# Mutating a nanobody against a Bacteroidales GTP cyclohydrolase 1 type 2 homolog

Target sequence: MKIKQIVSALERFAPLPLQDGFDNAGLQIGLTEAEATGALLCLDVTEAVLDEAIALGYNLVISHHPLIFKGYKSITGKDYVERCILKAIKNDIVIYSAHTNLDNAYGGVNYKIAEKIGLKNLQVLEPKENSLQDDLTQAGAGMVGELDEPETELEFLKRIKKTFEVGCVRHNRLTGREIQKVSLCGGAGAFLLPQAIRAGADVFITGEIKYHDYFGHEGDILMAEIGHYESEQYTKEIFYSIIRDLFPNFALQSSKINTNPIKYL

Starting nanobody, numbered sequentially along the chain: EVQLQESGGGLVQAGGSLRLSCAASGSDSGFLKMGWYRQAPGKQREVVAVIAFFGFKNYVDSVKGRFTISRDNAKNTVYLQMNSLKPEDTAVYYCNVKPLLGPGDSEWGKGTLVTVSS

The predicted pose of the binder on its target:
């Protein structure tokens, strides 16, 4: 089985034109005509993840976050990205990333987060035009949906902390209202706060919220920051399910390495 | 080539129930989306319900709370449980699927007639 068959399946699920304008989703390194020996799934490509792939004998690494975001005039091992590039090439490892195209895809990252929270009646916060978009299905940024039963703000935040294995949940002043309509965006989604407010959400959850983004919303909406890695950690389940369903005998593993660079004391 | 076999249509009194089935064959891959559409005489085909690869379900407003879509991935089959049927639900019901692999767009079934008498 060629690597290009796996890449094509991922691109049919999350077409590259769905990515945001700043992004560099897709093939990062390597030749997809090569025979696939196995795939290792991760959020971030690091030297340790590449060492894991080498030890397994796998020649495909699939990540959520692209390894390469900018053009390089030389590859000499000056930073961790260049060292990963050199290691991948020296070991014939192909690197592919599904990033904001997967965030924006129908059934993608934000749908998976919504599933983990237990939301129904899902709608994207910011629709994207997409040639693959269909009738009741939406591509776009963020998500809003409803819990079956309302929860208190503290009950909800504690449940989210546990569900996403969050070391510390940062949030604004409690509103005093129950939570039933939940808005979210994995990773750095604070830019969607205006859309979450317009949707009438009781809470907006994302991975990163800057200090000054909290100002001016007291009593309007609960805002919660749960960590970039933590909010997106279940993205590997999307990759796993697609590839296992299509290629049930293919060697496939989620990386055992926690690449979260952030620790809590 | 994907081939679709719908079943479960028929004549039912208002307030009754029917269960539609659509078995997909000839695909080695899973489906990005499976769904039910309907076309009443003299009207355009409209979406009724869709179910995503990971099981997310969407319904047109007129059937929410009455119809339930489900899928059995092992059998490549999508179901539509239709409860509390109304004369307005009378239509030919079509199955539609979109494979994860393969050329082209979605595939359509031949349809199954549902008639709801008052």
């Amino acid at each position: 089985m060629k690597i290009k068959q796996i890449v094509s399946a991922l691109e049919r699920f999350a077409p590259l034109p769905l990515q945001d304008g700043f992004d560099n989703a897709g093939l990062q390194i390597g030749l997809t005509e090569a025979e696939a020996t196995g795939a290792l799934l991760c959020l971030d490509v690091t030297e340790a993840v590449l060492d894991e792939a080498i030890a397994l004998g796998y020649n495909l690494v699939i990540s959520h976050h692209p390894l390469i975001f900018k053009g390089y005039k030389s590859i000499t091992g000056k930073d961790y990205v260049e060292r990963c590039i050199l290691k991948a090439i020296k070991n014939d490892i192909v690197i592919y990333s599904a990033h904001t195209n997967l965030d924006n895809a129908y059934g993608g990252v934000n749908y998976k987060i919504a599933e983990k929270i237990g939301l129904k009646n899902l709608q994207v916060l910011e629709p994207k035009e997409n040639s693959l978009q269909d009738d009741l299905t939406q591509a776009g940024a963020g998500m809003v949906g409803e819990l079956d039963e309302p929860e208190t703000e503290l009950e909800f935040l504690k449940r989210i902390k546990k569900t996403f294995e969050v070391g510390c949940v940062r949030h604004n002043r409690l509103t005093g209202r129950e939570i039933q309509k939940v808005s979210l965006c994995g990773g750095a989604g604070a830019f969607l706060l205006p859309q979450a407010i317009r949707a009438g959400a009781d809470v907006f959850i994302t991975g990163e919220i800057k200090y000054h983004d909290y100002f001016g919303h007291e009593g309007d909406i609960l805002m919660a920051e749960i960590g970039h890695y933590e909010s997106e950690q279940y993205t590997k389940e999307i990759f796993y399910s697609i590839i296992r369903d299509l290629f049930p005998n293919f060697a496939l593993q989620s990386s055992k390495i926690n690449t979260n660079p952030i620790k809590y004391l | 080539e994907v081939q679709l076999q719908e079943s479960g249509g028929g004549l039912v009194q208002a307030g009754g129930s029917l269960r539609l089935s659509c078995a997909a064959s000839g695909s080695d891959s899973g489906f990005l989306k499976m769904g039910w559409y309907r076309q009443a005489p003299g009207k355009q085909r409209e979406v009724v319900a869709v179910i995503a690869f990971f099981g997310f379900k969407n319904y047109v407003d007129s059937v929410k709370g009455r119809f339930t879509i489900s899928r059995d991935n092992a059998k490549n089959t999508v179901y539509l449980q239709m409860n509390s049927l109304k004369p307005e639900d009378t239509a030919v019901y079509y199955c539609n699927v979109k494979p994860l692999l393969g050329p082209g767009d979605s595939e359509w079934g031949k349809g199954t007639l549902v008639t709801v008498s008052s």

All structures and effects described here were computed, and none was confirmed by experiment.

## Round 1: F53A, F56W and P99W

With F53A, F56W and P99W, predicted affinity fell. In the starting template, CDR2 residue Phe53 lay against target Ser241, Ile242 and Asp245, and Phe56 against target Tyr111, Glu115 and Leu122. The backbone of CDR3 residue Pro99 hydrogen-bonded to target Arg12. The variant could not be placed reliably, leaving the cause unresolved.

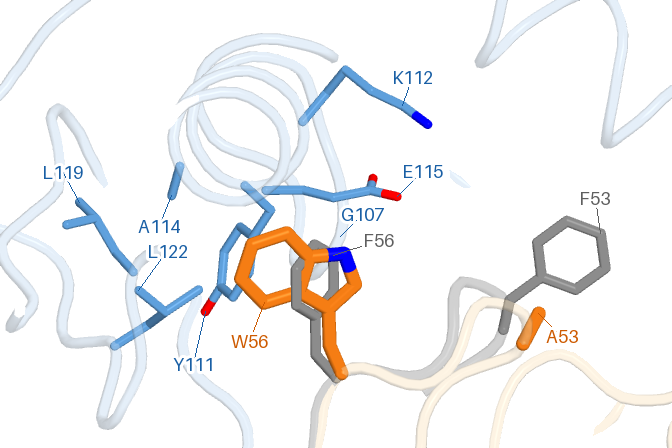
F56W and F53A overlaid on the template's pose near target Tyr111, Glu115 and Leu122, with old side chains gray, new ones orange and target residues blue. Throughout, dashed lines are the polar contacts of just the one model drawn; only those that persist from model to model count as bonds in the text.

## Round 2: F54L, K98I and P99F

Predicted affinity rose sharply with F54L, K98I and P99F. In CDR2, Leu54 kept only target Ile238 among the partners of the larger Phe54. In CDR3, Lys98 had grazed target Arg12, whereas Ile98 packed against target Leu132, and Phe99 preserved the backbone hydrogen bond to Arg12. Replacing a positive charge near an arginine with a hydrophobic group may have helped, although no mutation was tested alone. This variant became the template.

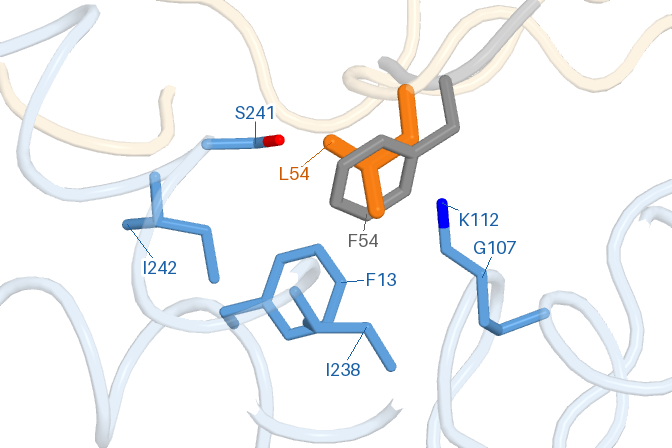
F54L beside target Phe13, Ile238 and Ser241.

## Round 3: V50R and F56M

V50R and F56M made predicted binding much weaker. In CDR2, Val50 had touched target Leu136, and Phe56 had rested on target Gly107, Tyr111 and Glu115. No dependable pose emerged, but a long, charged arginine plausibly suited the leucine poorly, and methionine lacked a flat ring to set against the tyrosine.

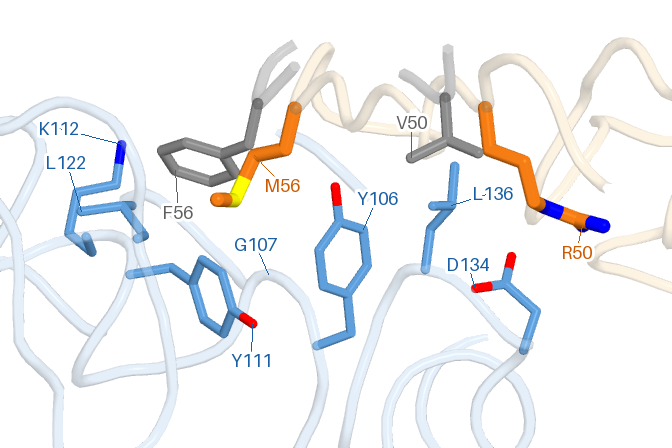
F56M and V50R near target Tyr111, Leu122 and Leu136.

## Round 4: K33Q and G104R

Predicted affinity decreased with K33Q and G104R. CDR1 residue Lys33 had formed a salt bridge with target Asp134, hydrogen-bonded to Thr137 and leaned on Tyr106. Neutral Gln33 made only a hydrogen bond to Asp134. In CDR3, Gly104 had skimmed target Arg12, and Arg104 found no stable partner. Either the lost charge pair or the added charge near Arg12 could have contributed.

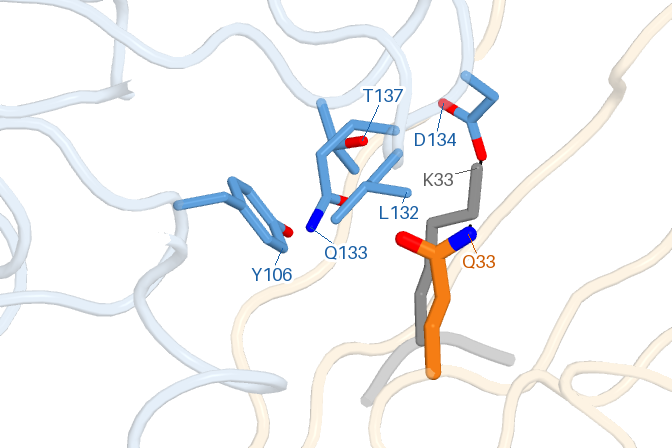
K33Q near target Tyr106, Asp134 and Thr137.

## Round 5: F53A, F56W and G102P

The combination of F53A, F56W and G102P lowered predicted affinity. Phe53 had covered target Phe13, Ile242 and Asp245, but Ala53 held no lasting contact. Trp56 retained target Tyr111 and Glu115 and exchanged Gly107 for Leu122. CDR3 position 102 had no persistent partner as glycine or proline. The packing lost at position 53, with little to replace it, was a possible cause.

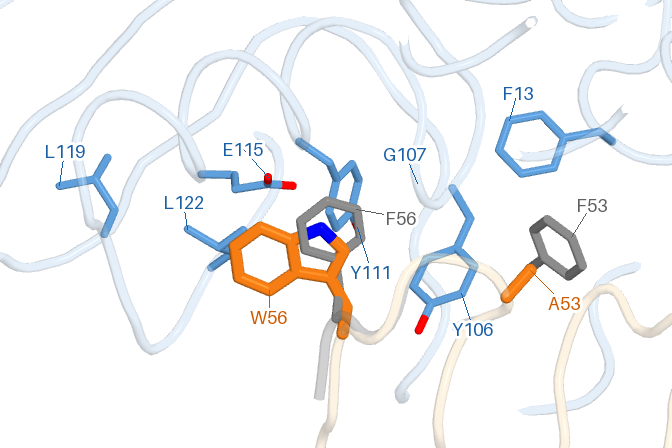
F56W and F53A near target Phe13, Tyr111, Glu115 and Leu122.

## Round 6: K33L, F53V and D105P

Predicted binding was weaker with K33L, F53V and D105P. Leu33 still touched target Tyr106 and Thr137 but could not form the lysine's salt bridge or hydrogen bond. Val53 kept target Phe13 and Asp245 while losing Ile242. In CDR3, Pro105 gave up the salt bridge and backbone hydrogen bond that Asp105 had made with target Arg12. The pose shifted, perhaps because both charge pairs were gone.

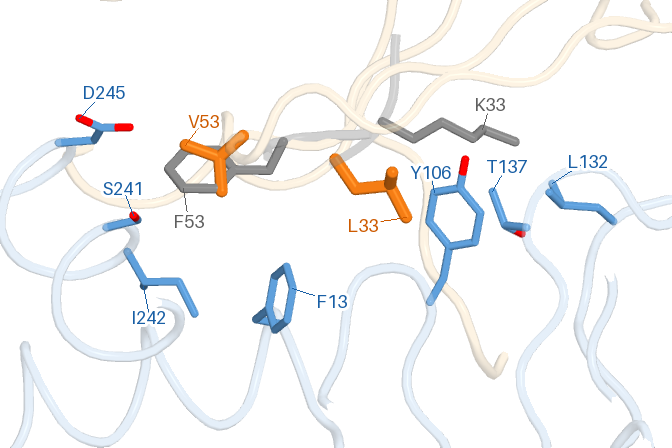
F53V and K33L near target Phe13, Tyr106, Thr137 and Asp245.

## Round 7: K33H, F56R and L100M

A steep fall in predicted affinity followed K33H, F56R and L100M. These replaced the lysine paired with target Asp134, the ring on target Tyr111, and the CDR3 leucine nestled against target Arg12, Phe13 and Leu246. Altering these sites together may have disturbed too much, but the complex was too uncertain to reveal new contacts.

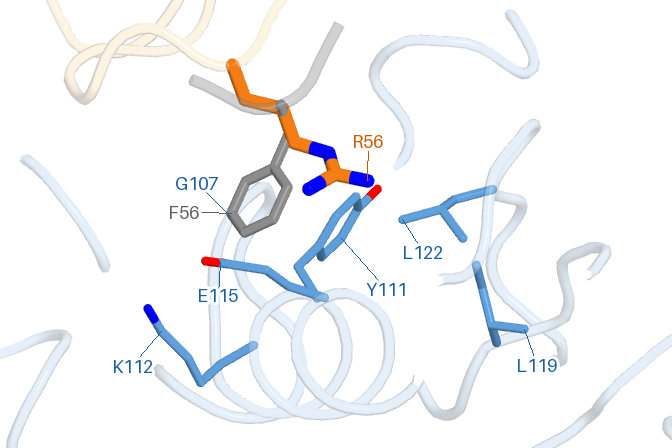
F56R near target Tyr111, Lys112 and Glu115.

## Round 8: D28L, A52F and F56W

D28L, A52F and F56W increased predicted affinity. In CDR2, Ala52 had reached only target Tyr106, while Phe52 spanned Tyr106 and Phe13. Trp56 lay across target Tyr106, Tyr111, Glu115 and Leu122. CDR1 position 28 made no sustained contact before or after. The larger aromatic surfaces probably improved packing, although their shares could not be separated, and tryptophan had also appeared in variants with lower predicted affinity. All three mutations entered the template.

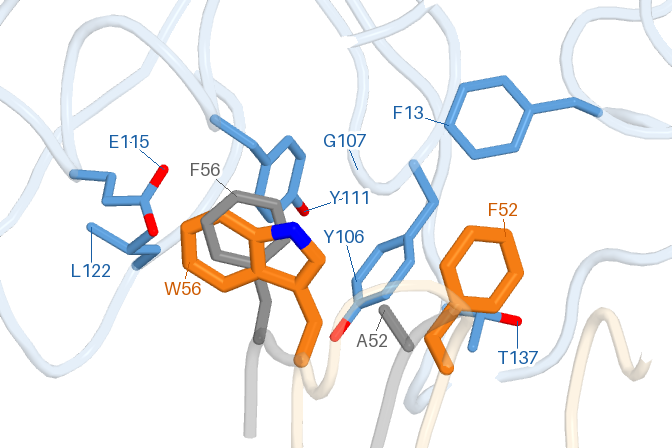
F56W and A52F near target Phe13, Tyr106, Tyr111 and Leu122.

## Round 9: K33R, Y59Q and L100I

Predicted affinity was far lower with K33R, Y59Q and L100I. Arg33 maintained the salt bridge to target Asp134 but lost the lysine's hydrogen bond to the Leu132 backbone. CDR2 position 59 remained marginal to target Leu136. Ile100 kept target Leu246 but traded Phe13 for Ala9 and Arg12, and the binder's Asp105 lost its salt bridge to Arg12. Even conservative changes in side-chain shape apparently disturbed the fit.

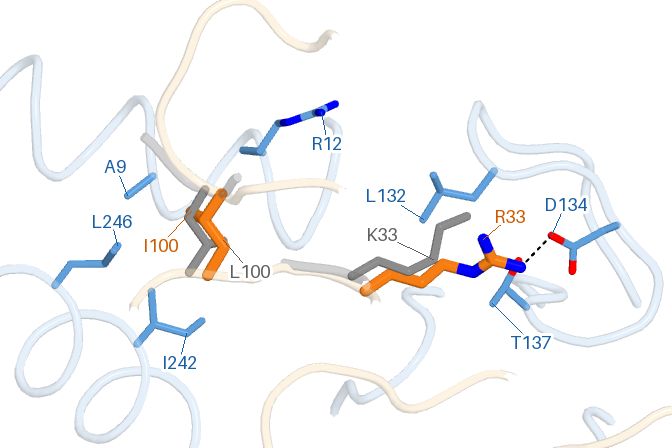
L100I and K33R near target Ala9, Arg12, Asp134 and Leu246.

## Round 10: F52G, Y59W and I98Y

With F52G, Y59W and I98Y, predicted affinity decreased greatly. Gly52 lost target Phe13 and scarcely reached Tyr106. Trp59 only brushed target Leu136, as tyrosine had, while Tyr98 made firmer contact with target Leu132. The binder's Asn58 also lost its hydrogen bond to the Leu136 backbone. Removing the ring that bridged the target's aromatic residues seemed the likeliest cause.

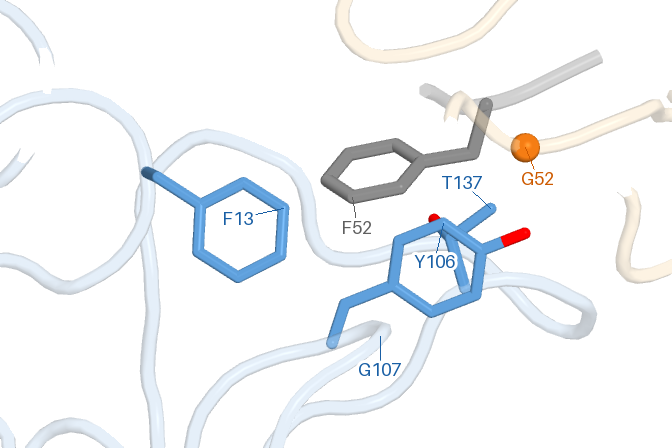
F52G near target Phe13, Tyr106 and Thr137.

## Round 11: F53A and K57T

Predicted binding became stronger with F53A and K57T. Ala53 kept target Phe13 but relinquished Ser241, Ile242 and Asp245. Neighboring Thr57, like the lysine, hardly touched target Tyr106. Meanwhile, the binder's Leu54 gained target Phe13 and Ile238, and Trp56 gained Gly107.

Unlike in rounds 1 and 5, Phe52 was now present and covering target Phe13, so a small residue at 53 may have let CDR2 settle closer. A contribution from K57T could not be excluded. Both mutations were carried forward.

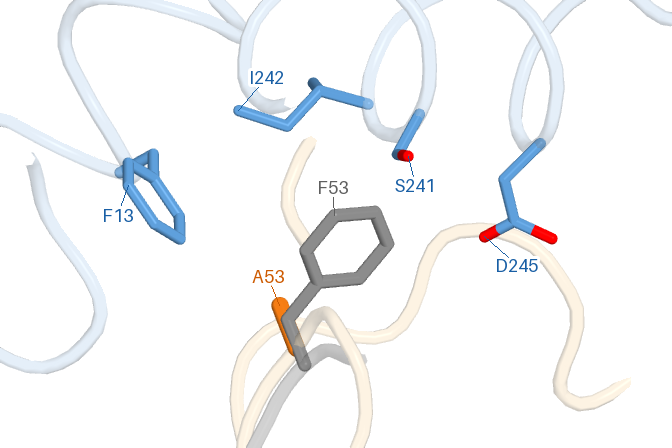
F53A beside target Phe13, Ser241, Ile242 and Asp245.

## Round 12: K33Q, F99W and G102P

K33Q, F99W and G102P left predicted affinity essentially unchanged. Lys33, by now paired with target Asp135, gave way to a glutamine hydrogen-bonded to Asp134. Trp99 lost the backbone hydrogen bond to target Arg12, the binder's Asp105 lost its salt bridge, and position 102 still had no steady partner. New contacts may have compensated, as framework Tyr37 hydrogen-bonded to target Asp134 and CDR3 residue Leu101 met target Ser8. The template was retained.

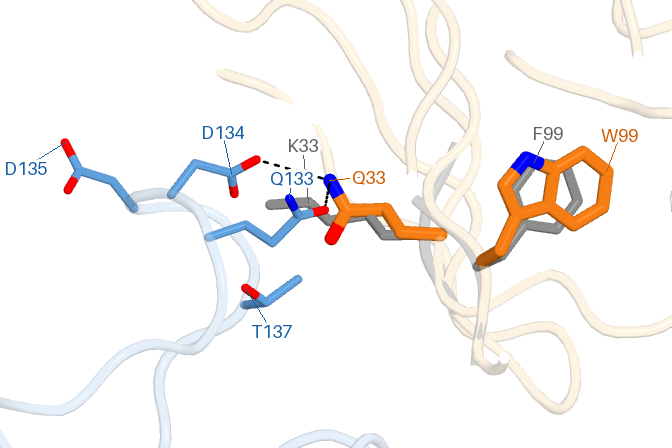
K33Q and F99W, with target Asp134, Asp135 and Thr137 drawn.

## Round 13: G30K, W56A and L100V

Predicted affinity fell markedly with G30K, W56A and L100V. The backbone of CDR1 residue Gly30 had hydrogen-bonded to target Asp245. Trp56 had covered target Tyr106, Gly107, Tyr111, Glu115 and Leu122, and Leu100 had fitted against target Ala9, Phe13 and Leu246. The variant had no trustworthy pose, but shrinking both hydrophobic side chains probably removed much buried surface.

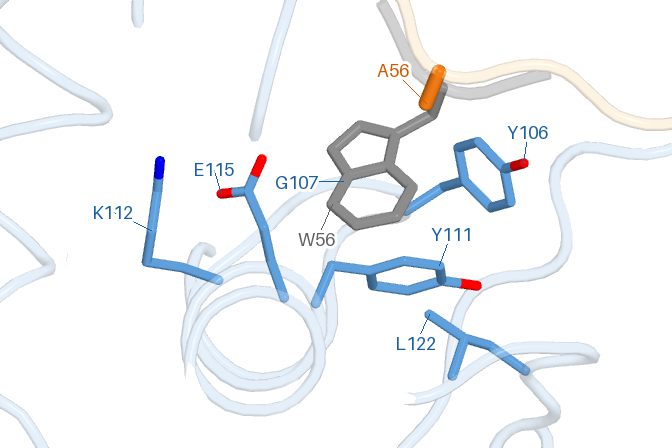
W56A overlaid on the template's pose near target Tyr106, Tyr111, Glu115 and Leu122.

## Round 14: G30L, F52P and D105E

G30L, F52P and D105E gave much weaker predicted binding. Leu30 touched target Leu246 in place of the backbone hydrogen bond to Asp245. Pro52 kept target Tyr106 but lost Phe13 and Thr137. Glu105 retained its charge yet lost the salt bridge to target Arg12, suggesting that side-chain length mattered. Any of these losses could have contributed.

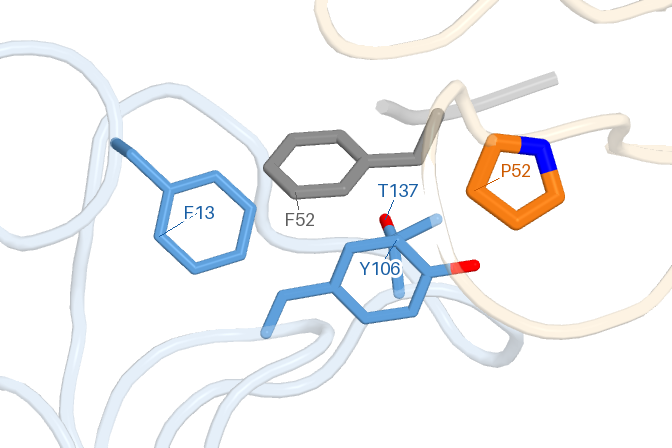
F52P near target Phe13, Tyr106 and Thr137.

## What the predictions favored

The best design came from round 11 and carried D28L, A52F, F53A, F54L, F56W, K57T, K98I and P99F. Its interface was modelled with confidence, and its predicted affinity was far higher than that of the starting nanobody.

Final sequence: EVQLQESGGGLVQAGGSLRLSCAASGSLSGFLKMGWYRQAPGKQREVVAVIFALGWTNYVDSVKGRFTISRDNAKNTVYLQMNSLKPEDTAVYYCNVIFLLGPGDSEWGKGTLVTVSS

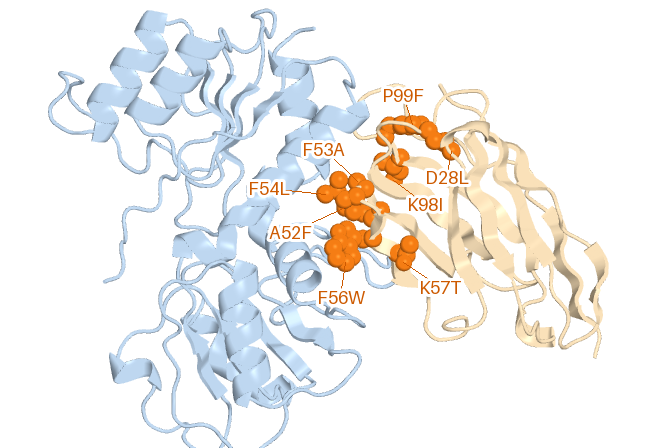
The final complex, with the target pale blue, the binder pale orange and side chains that differ from the start as orange spheres.

Because mutations came in groups, the preferences at individual positions remained inferences. The predictions favored a hydrophobic CDR2, with Phe52 bridging target Phe13 and Tyr106, and a large aromatic at 56 over target Tyr111, Glu115 and Leu122. Leu54 suited the helical surface at target Ile238, while alanine at 53 was favored only alongside Phe52 and Thr57. The binder's Val47, Val50 and Asn58 surrounded target Leu136, and in CDR3, Leu100 fitted between target Ala9, Phe13 and Leu246.

Polar contacts framed this packing. The backbones of Gly30 and Phe99 bonded to target Asp245 and Arg12, respectively, and Asp105 paired with Arg12. Lys33 met the target's acidic Asp134–Asp135 loop, although glutamine was tolerated there in one combination.

The predictions argued against combinations that removed the aromatic ring at 52 or 56, placed arginine at 50 or 104, enlarged Gly30, or replaced Leu100 or Asp105, even with close chemical relatives.